Designing a minibinder against a GFA family protein

A surface rich in proline and glycine poses a chemical problem: it offers few side chains to grip, leaving shallow nonpolar patches and exposed backbone. This site, on a GFA family protein from Myxococcota, combined such loops with strands bearing hydrophobic residues and with several arginines. All structures and effects on binding described here were computed, and none was tested by experiment.

Target sequence: MSMTGSCLCGAVRYEVTQDPVWAHNCHCSRCRKTRGSAFASNLFVAGDGVRFLQGEDQLQSYKPADAERFTHVFCRHCGSTMPWRDERRGMVVVPMGSLDDDPGITPRANIFVESKAPWFMITDDLPQTEGAPGSLRPPPG

Starting binder, 66 residues: DKAREELEREKQNLAEMARAYGDDPGKRFEIDYQIFQAANRFRKVIAEEGLTPAEFGELLKKRFFN

Computed backbone of the complex, before any changes:
Amino acid sequence: MSMTGSCLCGAVRYEVTQDPVWAHNCHCSRCRKTRGSAFASNLFVAGDGVRFLQGEDQLQSYKPADAERFTHVFCRHCGSTMPWRDERRGMVVVPMGSLDDDPGITPRANIFVESKAPWFMITDDLPQTEGAPGSLRPPPG
Amino acid sequence: DKAREELEREKQNLAEMARAYGDDPGKRFEIDYQIFQAANRFRKVIAEEGLTPAEFGELLKKRFFN
């Protein structure tokens, strides 16, 4: 089932065309600053699983000079964060707050909690990682 | 050919982690995360089997944790 999202002013509209594969809440400072919030709920869709229905030419982007993967993509009229491609992974990151429909999955973890806003308390029971997940290895030998 | 070999090696690594750590909720999500990464990384090989990345991920979780 496809789902849609949009920016606050409505100039940008998009459709998620493949089933989402992952979601998490990211507490890194870049996510906090670009969303103006305690954390960002990000949805991940593989491949080219997002199609812009209108307003793609109204998007602007900002890539911090020291950012390897992060790009801030937003509507130039209202500033709403919009989907962007994670170039290293070849997938699209969808800001869950911009969805107009239920994606059918929920965040699985709080990540980058080492950068958590000091005024915010995590009250869910989700696992927490200080930085990025994915470092677990099989046991030795 | 090489991609298929790499996928099978990754599935073995995931199975080992599931066996060792699958009862630990803090580590179970790490295994689920790495299943998601594998599904994306090997999506072309997986598609040859008629599966989407989401379907592949669910099949592995069912195999490991069911």

In the starting model, binder helix 1 lay along target L136 to P139. Helix 2 ran across target P133, G134, W22 and M91, and helix 3 touched target A46. Each candidate was made from the best design so far and compared with it. Swaps always refer to the binder, and target residues are marked as such.

1. With Q34->V and F36->L, both in helix 2, predicted affinity decreased. Q34 had hydrogen-bonded to the backbone of target G134 and L136, while F36 had packed against target V21, W22, F44 and M91. Valine has no polar side chain and leucine is smaller than phenylalanine, so either could have cost something, but the candidate had no reliable pose to inspect.

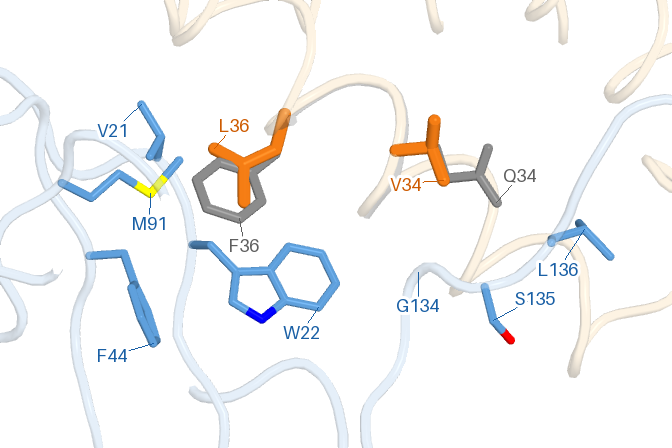
F36->L and Q34->V near target W22, M91, G134 and L136, with old side chains in gray, new ones in orange and target residues in blue. Here and below, any dashes link polar atoms that lie close in one sampled model; the description keeps to bonds found in a majority of the models.

2. Pairing F29->D with Y33->F was predicted to weaken binding greatly, and the model could not place the binder with confidence. In helix 2, F29 had covered target W22, A109, P127, T129 and P133, and Y33 had rested on target W22, P133 and G134. Burying a carboxylate in a largely nonpolar patch is probably costly, though the missing tyrosine hydroxyl may also have mattered.

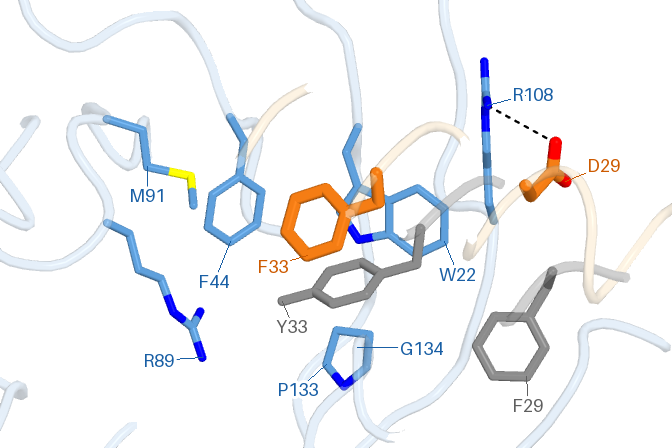
F29->D and Y33->F with target W22, R108, P133 and G134.

3. The candidate carrying E30->D and F36->M scored above the starting design. E30 had hydrogen-bonded to the backbone of target G134 and S135. The shorter D30 kept those bonds and added one to target L136, while giving up contact with target P133. M36 still packed on target V21, W22 and M91, though not F44, and binder I31 now reached target L136. A closer fit to the loop was a plausible cause, but the swaps were not separated. Both were carried forward.

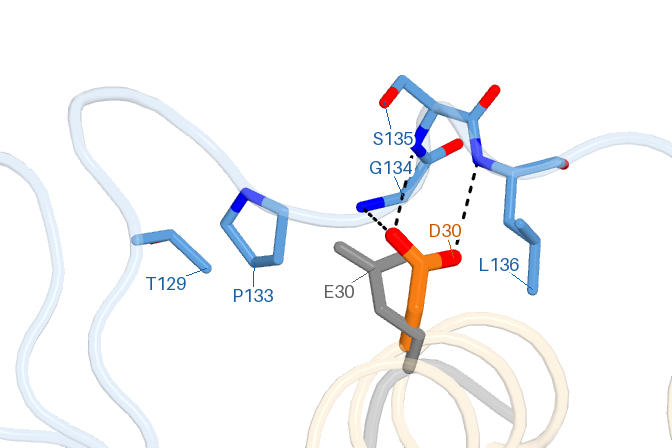
E30->D beside target P133, G134, S135 and L136.

4. K27->F together with Y33->I made the binder far less likely to bind, by the model. K27, in helix 2, had leaned on target L136, and Y33 had lain against target W22, P133 and G134. Isoleucine, branched near the backbone, may be a poor substitute for a flat ring there. With no dependable pose, neither swap could be singled out.

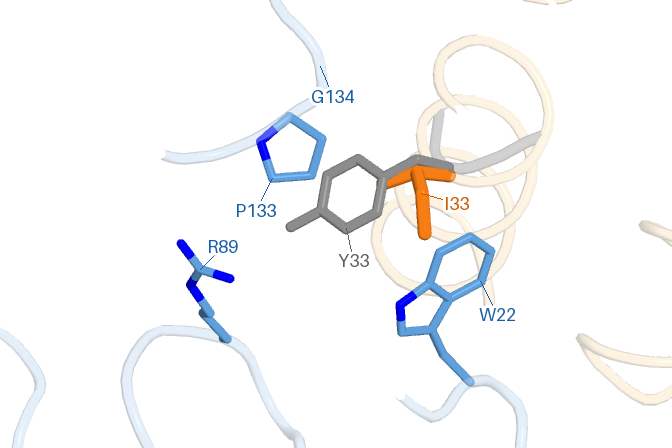
Y33->I, laid onto the earlier design's pose, with target W22, R89, P133 and G134.

5. Predicted affinity fell sharply with Y33->F and Q34->R, and again no trustworthy pose emerged. These neighbors had both touched target G134. One swap removed a hydroxyl, and the other replaced the amide that bonded to the loop backbone with a long, positively charged group.

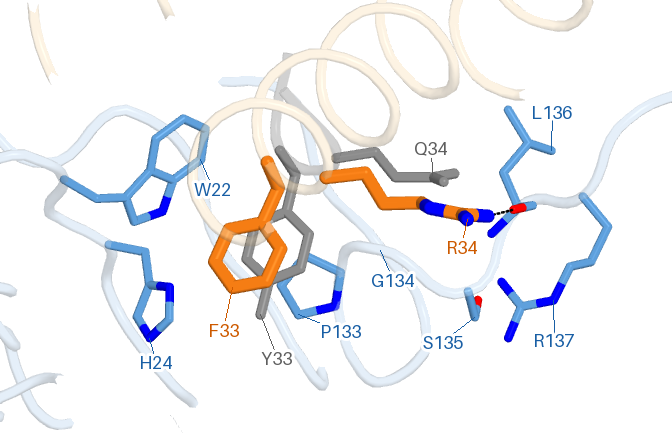
Y33->F and Q34->R near target W22, G134, L136 and R137.

6. The candidate with E16->Q in helix 1 and Q34->R was expected to be a much weaker binder. Q16 packed on target P139, which E16 had only grazed. R34, however, lost the hydrogen bonds to target G134 and L136 and sat near target R137, a like charge. Binder I31 also lost contact with target L136. Broken bonds and repulsion made position 34 the likelier cause.

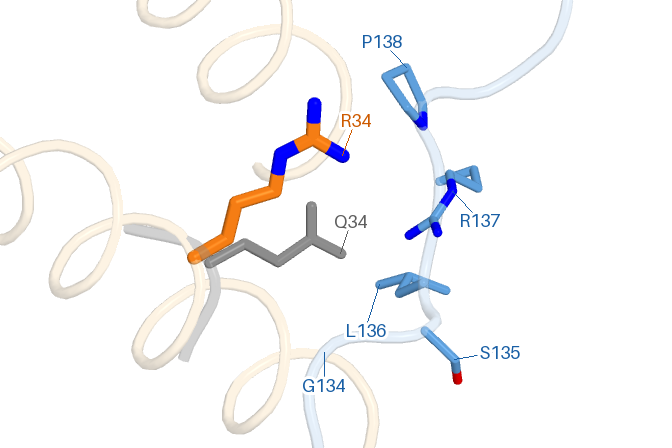
Q34->R beside target G134, L136 and R137.

7. With Y21->M and R43->L, the design scored far below the best design so far. Y21, in helix 1, had spanned target L136 and P139, while R43, in helix 2, had touched target G47. Aromatic rings often stack well on proline, so losing the tyrosine may have hurt, but the pose was too uncertain to show it.

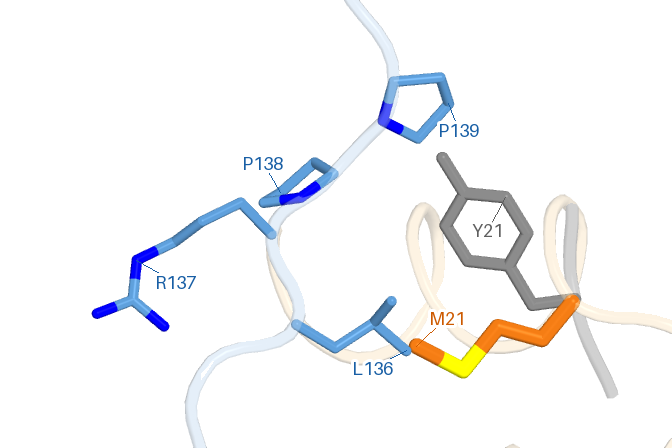
Y21->M, laid onto the earlier design's pose, with target L136 to P139.

8. Combining D30->E and Y33->F led to a large decrease in predicted affinity. E30 still hydrogen-bonded to the backbone of target G134, S135 and L136, and F33 touched the same target residues as Y33. The main loss was binder I31 on target L136, which hardly explained so large a drop. Every candidate with F33 had fared badly, suggesting a role for the hydroxyl, although that swap was never made alone.

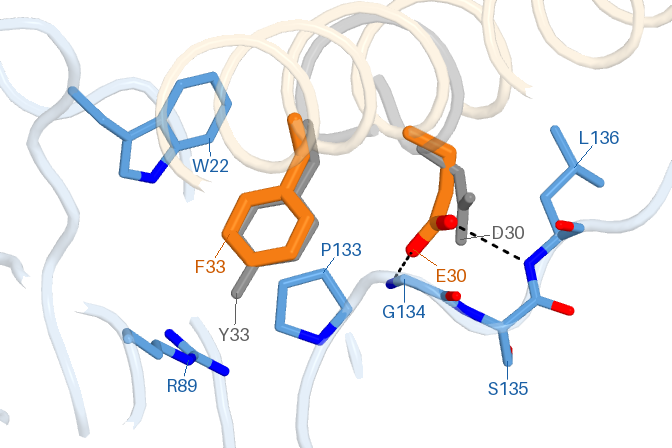
D30->E and Y33->F with target W22 and P133 to L136.

9. E16->R and F29->M were predicted to strengthen binding greatly. Where E16 had barely reached the target, R16 packed on target P138 and hydrogen-bonded to the backbone of target P139. M29 kept target W22, A109, P127 and P133 but let go of target R108 and T129. Elsewhere, binder D32 packed on target R108, and binder N40 gained a hydrogen bond to the backbone of target G47. Flexible methionine may have let helix 2 settle while arginine held the proline-rich tail. The pair joined the best design so far.

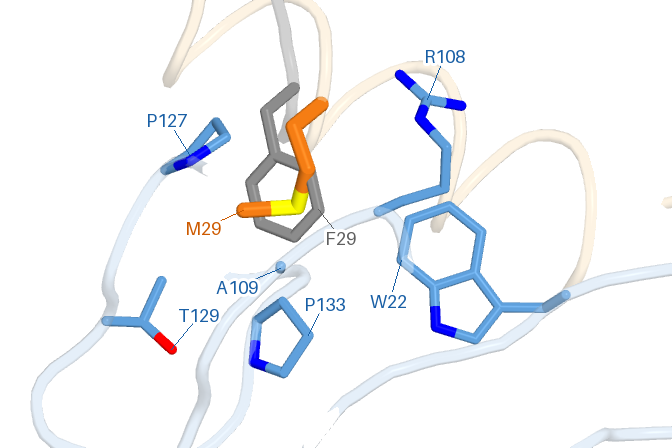
F29->M among target W22, A109, P127 and P133.

10. N13->D with G26->V left predicted affinity about the same, and neither was kept. In helix 1, D13 packed on target P138 just as N13 had. In helix 2, G26 had skimmed target P127, and V26 extended this faint contact to target Q128 and T129 without packing firmly.

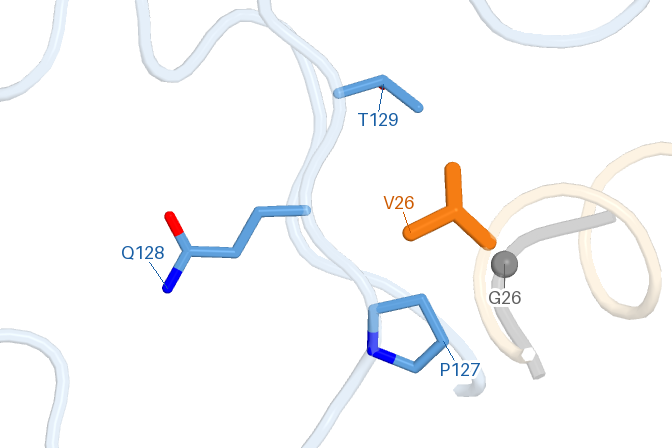
G26->V beside target P127, Q128 and T129.

11. G26->V with K61->E scored level with the best design so far and was set aside. V26 again only brushed the target. In helix 3, K61 had stood near the like charge of target R108, whereas E61 formed a salt bridge with it, and binder D32 gained contact with target W22. The bridge brought no evident benefit, perhaps because water competes for exposed charges.

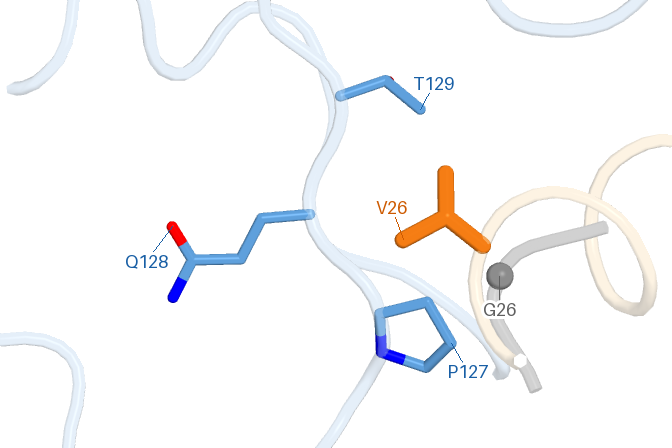
G26->V with target P127 to T129.

12. A binder with G26->V and D32->S was about as likely to bind, by the model, and was not adopted. D32, in helix 2, had packed on target R108 and formed a salt bridge with it. The small, neutral S32 touched target W22 instead, while V26 remained peripheral. The bridge thus appeared dispensable in this setting.

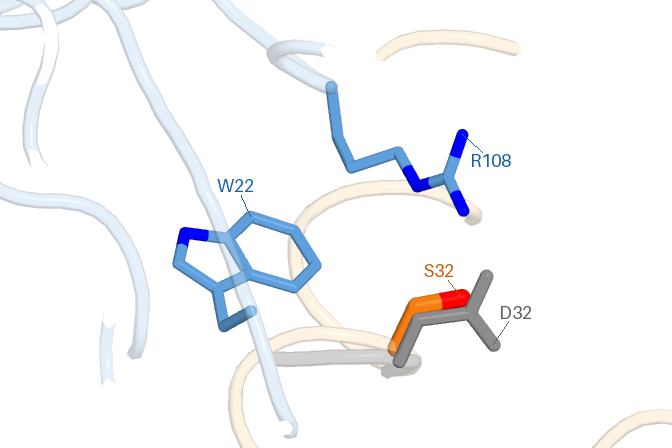
D32->S with target W22 and R108.

13. E58->A and K61->E, both in helix 3, made no appreciable difference to predicted binding and were dropped. Position 58 had no lasting target contact with either side chain. E61 once more turned a repulsion with target R108 into a salt bridge, again without a visible gain.

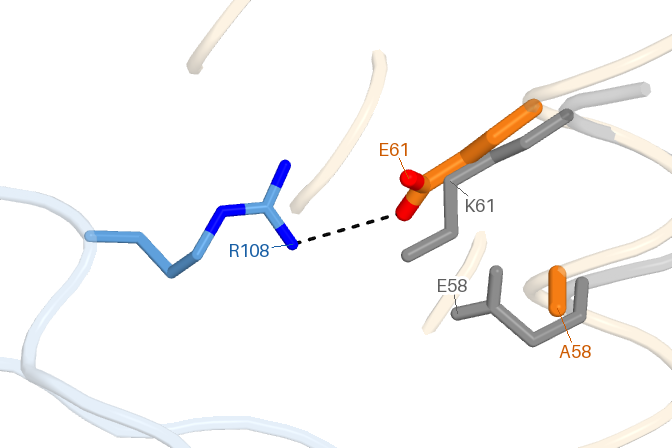
K61->E and E58->A with target R108.

14. The candidate with K27->H and K61->E was expected to be a weaker binder. H27 packed on target L136 as lysine had, E61 only grazed target R108, and binder R43 no longer sat near the like charge of target R85. These contacts did not explain the decline. Since K61->E had been tolerated in other pairings, histidine was the likelier cause.

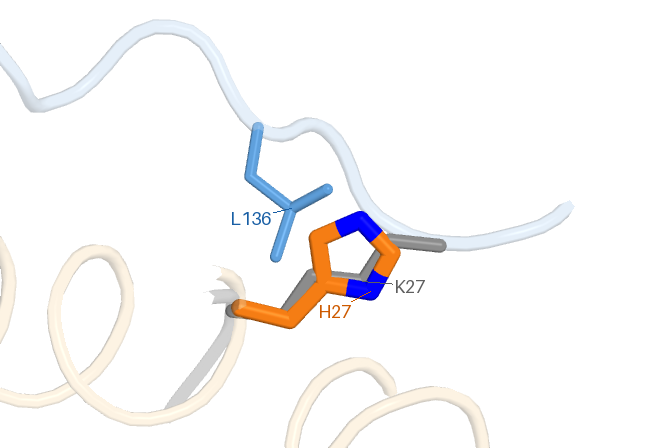
K27->H beside target L136.

15. Predicted affinity increased with G26->V and G57->V. V26 made its usual light contact with target P127 to T129, and position 57, in helix 3, made no steady target contact before or after. Binder D32 stopped packing on target R108, and binder K61 was no longer close to that like charge. Because G26->V had been neutral in other pairings, G57->V or the combination probably mattered, perhaps by firming up the helical bundle. Both swaps were retained.

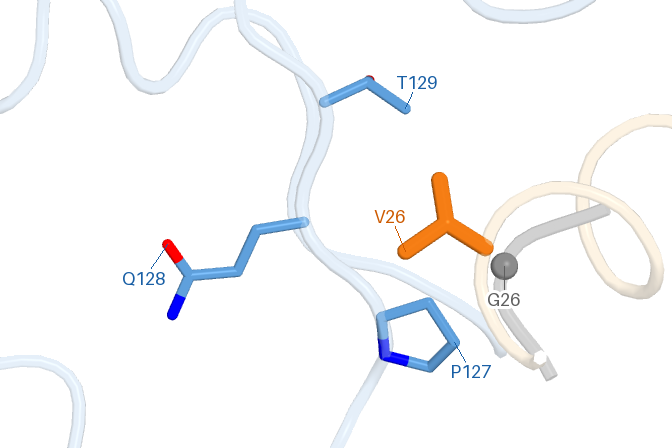
G26->V next to target P127, Q128 and T129.

16. D30->E and Q34->Y were predicted to weaken binding. E30 lost the backbone hydrogen bond to target L136 but added a bond to target S135. Y34 kept glutamine's backbone bonds, and binder Y21 gained one to target R137. However, binder R16 came off target P138 and binder M29 came off target P133. The larger side chains may have shifted the loop at the expense of packing nearby.

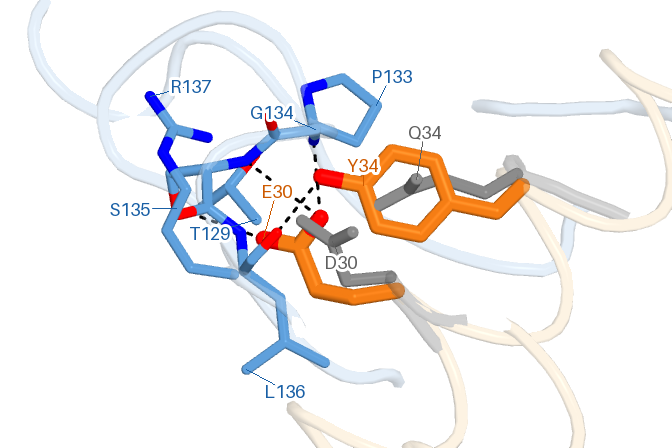
D30->E and Q34->Y along target P133 to R137.

17. With R16->K and P53->A, the candidate scored about even with the best design so far, which stayed in place. K16 still packed on target P138 but lacked the hydrogen bond to target P139. In helix 3, A53 only skimmed target V21 and A46, where proline had packed on the latter. Neither lost contact seemed essential.

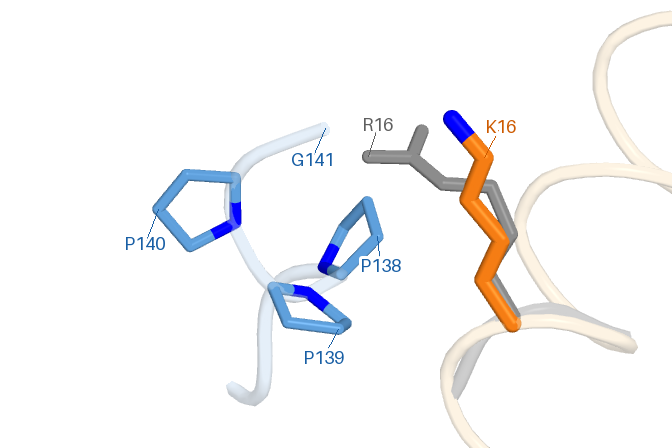
R16->K beside target P138 to G141.

18. The design bearing D30->P and N40->H was much less likely to bind, by the model. P30 touched target P133 and L136 but made none of aspartate's backbone hydrogen bonds, and proline can distort a helix. H40, in helix 2, packed on target V21, A46 and M91 but lost asparagine's bonds to the backbone of target G47 and R89. Binder M29 also left target R108, and binder R43 left target G47. Nonpolar contact apparently could not replace the polar anchors.

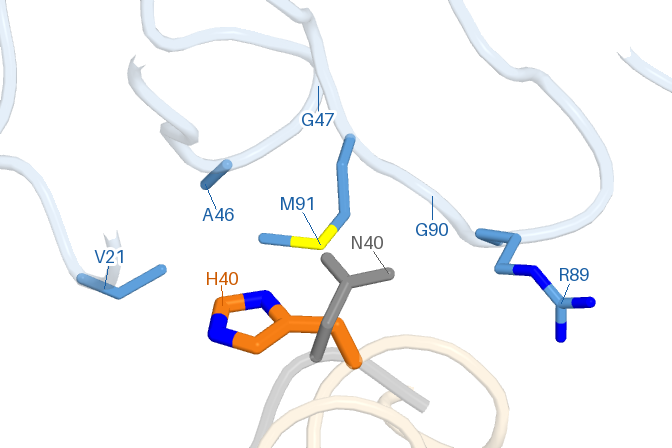
N40->H among target V21, A46, G47, R89 and M91.

19. R28->Y and D32->Q, both in helix 2, scored below the best design so far. Y28 removed a positive charge near target R108 but found no steady contact. Q32 gave up the salt bridge and only grazed target W22 and R108. Binder M29 lost its packing on target R108, and binder K61 was again near that charge. Since serine had been tolerated at position 32, the lost bridge alone was an unlikely explanation.

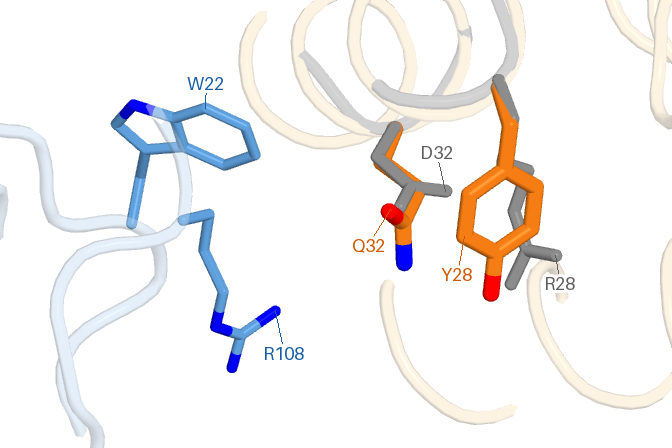
D32->Q and R28->Y with target W22 and R108.

The best design overall was candidate 15, carrying E16->R, G26->V, F29->M, E30->D, F36->M and G57->V. It had a confidently modeled interface and was expected to be a much stronger binder than the starting design.

Final sequence: DKAREELEREKQNLARMARAYGDDPVKRMDIDYQIMQAANRFRKVIAEEGLTPAEFVELLKKRFFN

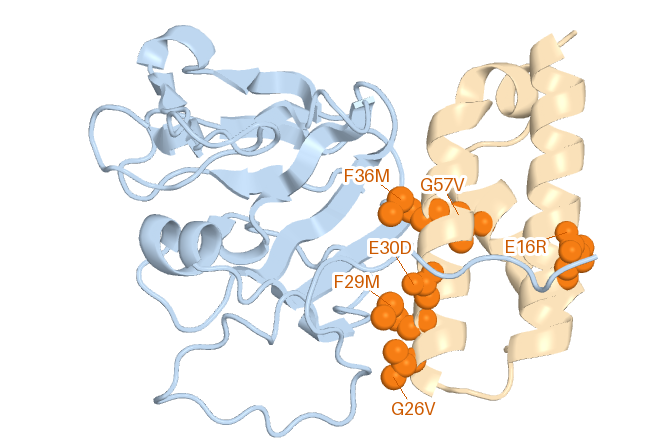
The whole final complex, with the target in pale blue, the binder in pale orange and side chains that differ from the start as orange spheres.

Although swaps always came in pairs, the predictions favored a consistent picture. Helix 2 carried most of the interface. It did best with compact polar groups bonding to exposed target backbone: D30 and Q34 on the target G134 to L136 loop, and N40 at target G47 and R89. Around target W22, the preferred side chains were flexible, nonpolar M29 and M36, with tyrosine at 33. Along target L136 to P139, the favored binder had Y21, K27 and a long, basic side chain at 16. Valines at 26 and 57 helped as a pair despite little target contact.

The predictions disfavored candidates with aspartate at 29, proline or glutamate at 30, or any tested replacement of Y33 or Q34, notably arginine at 34 beside target R137. Adding a salt bridge to target R108 earned nothing evident. What this target appeared to want was a snug nonpolar fit, held in register by hydrogen bonds to its backbone.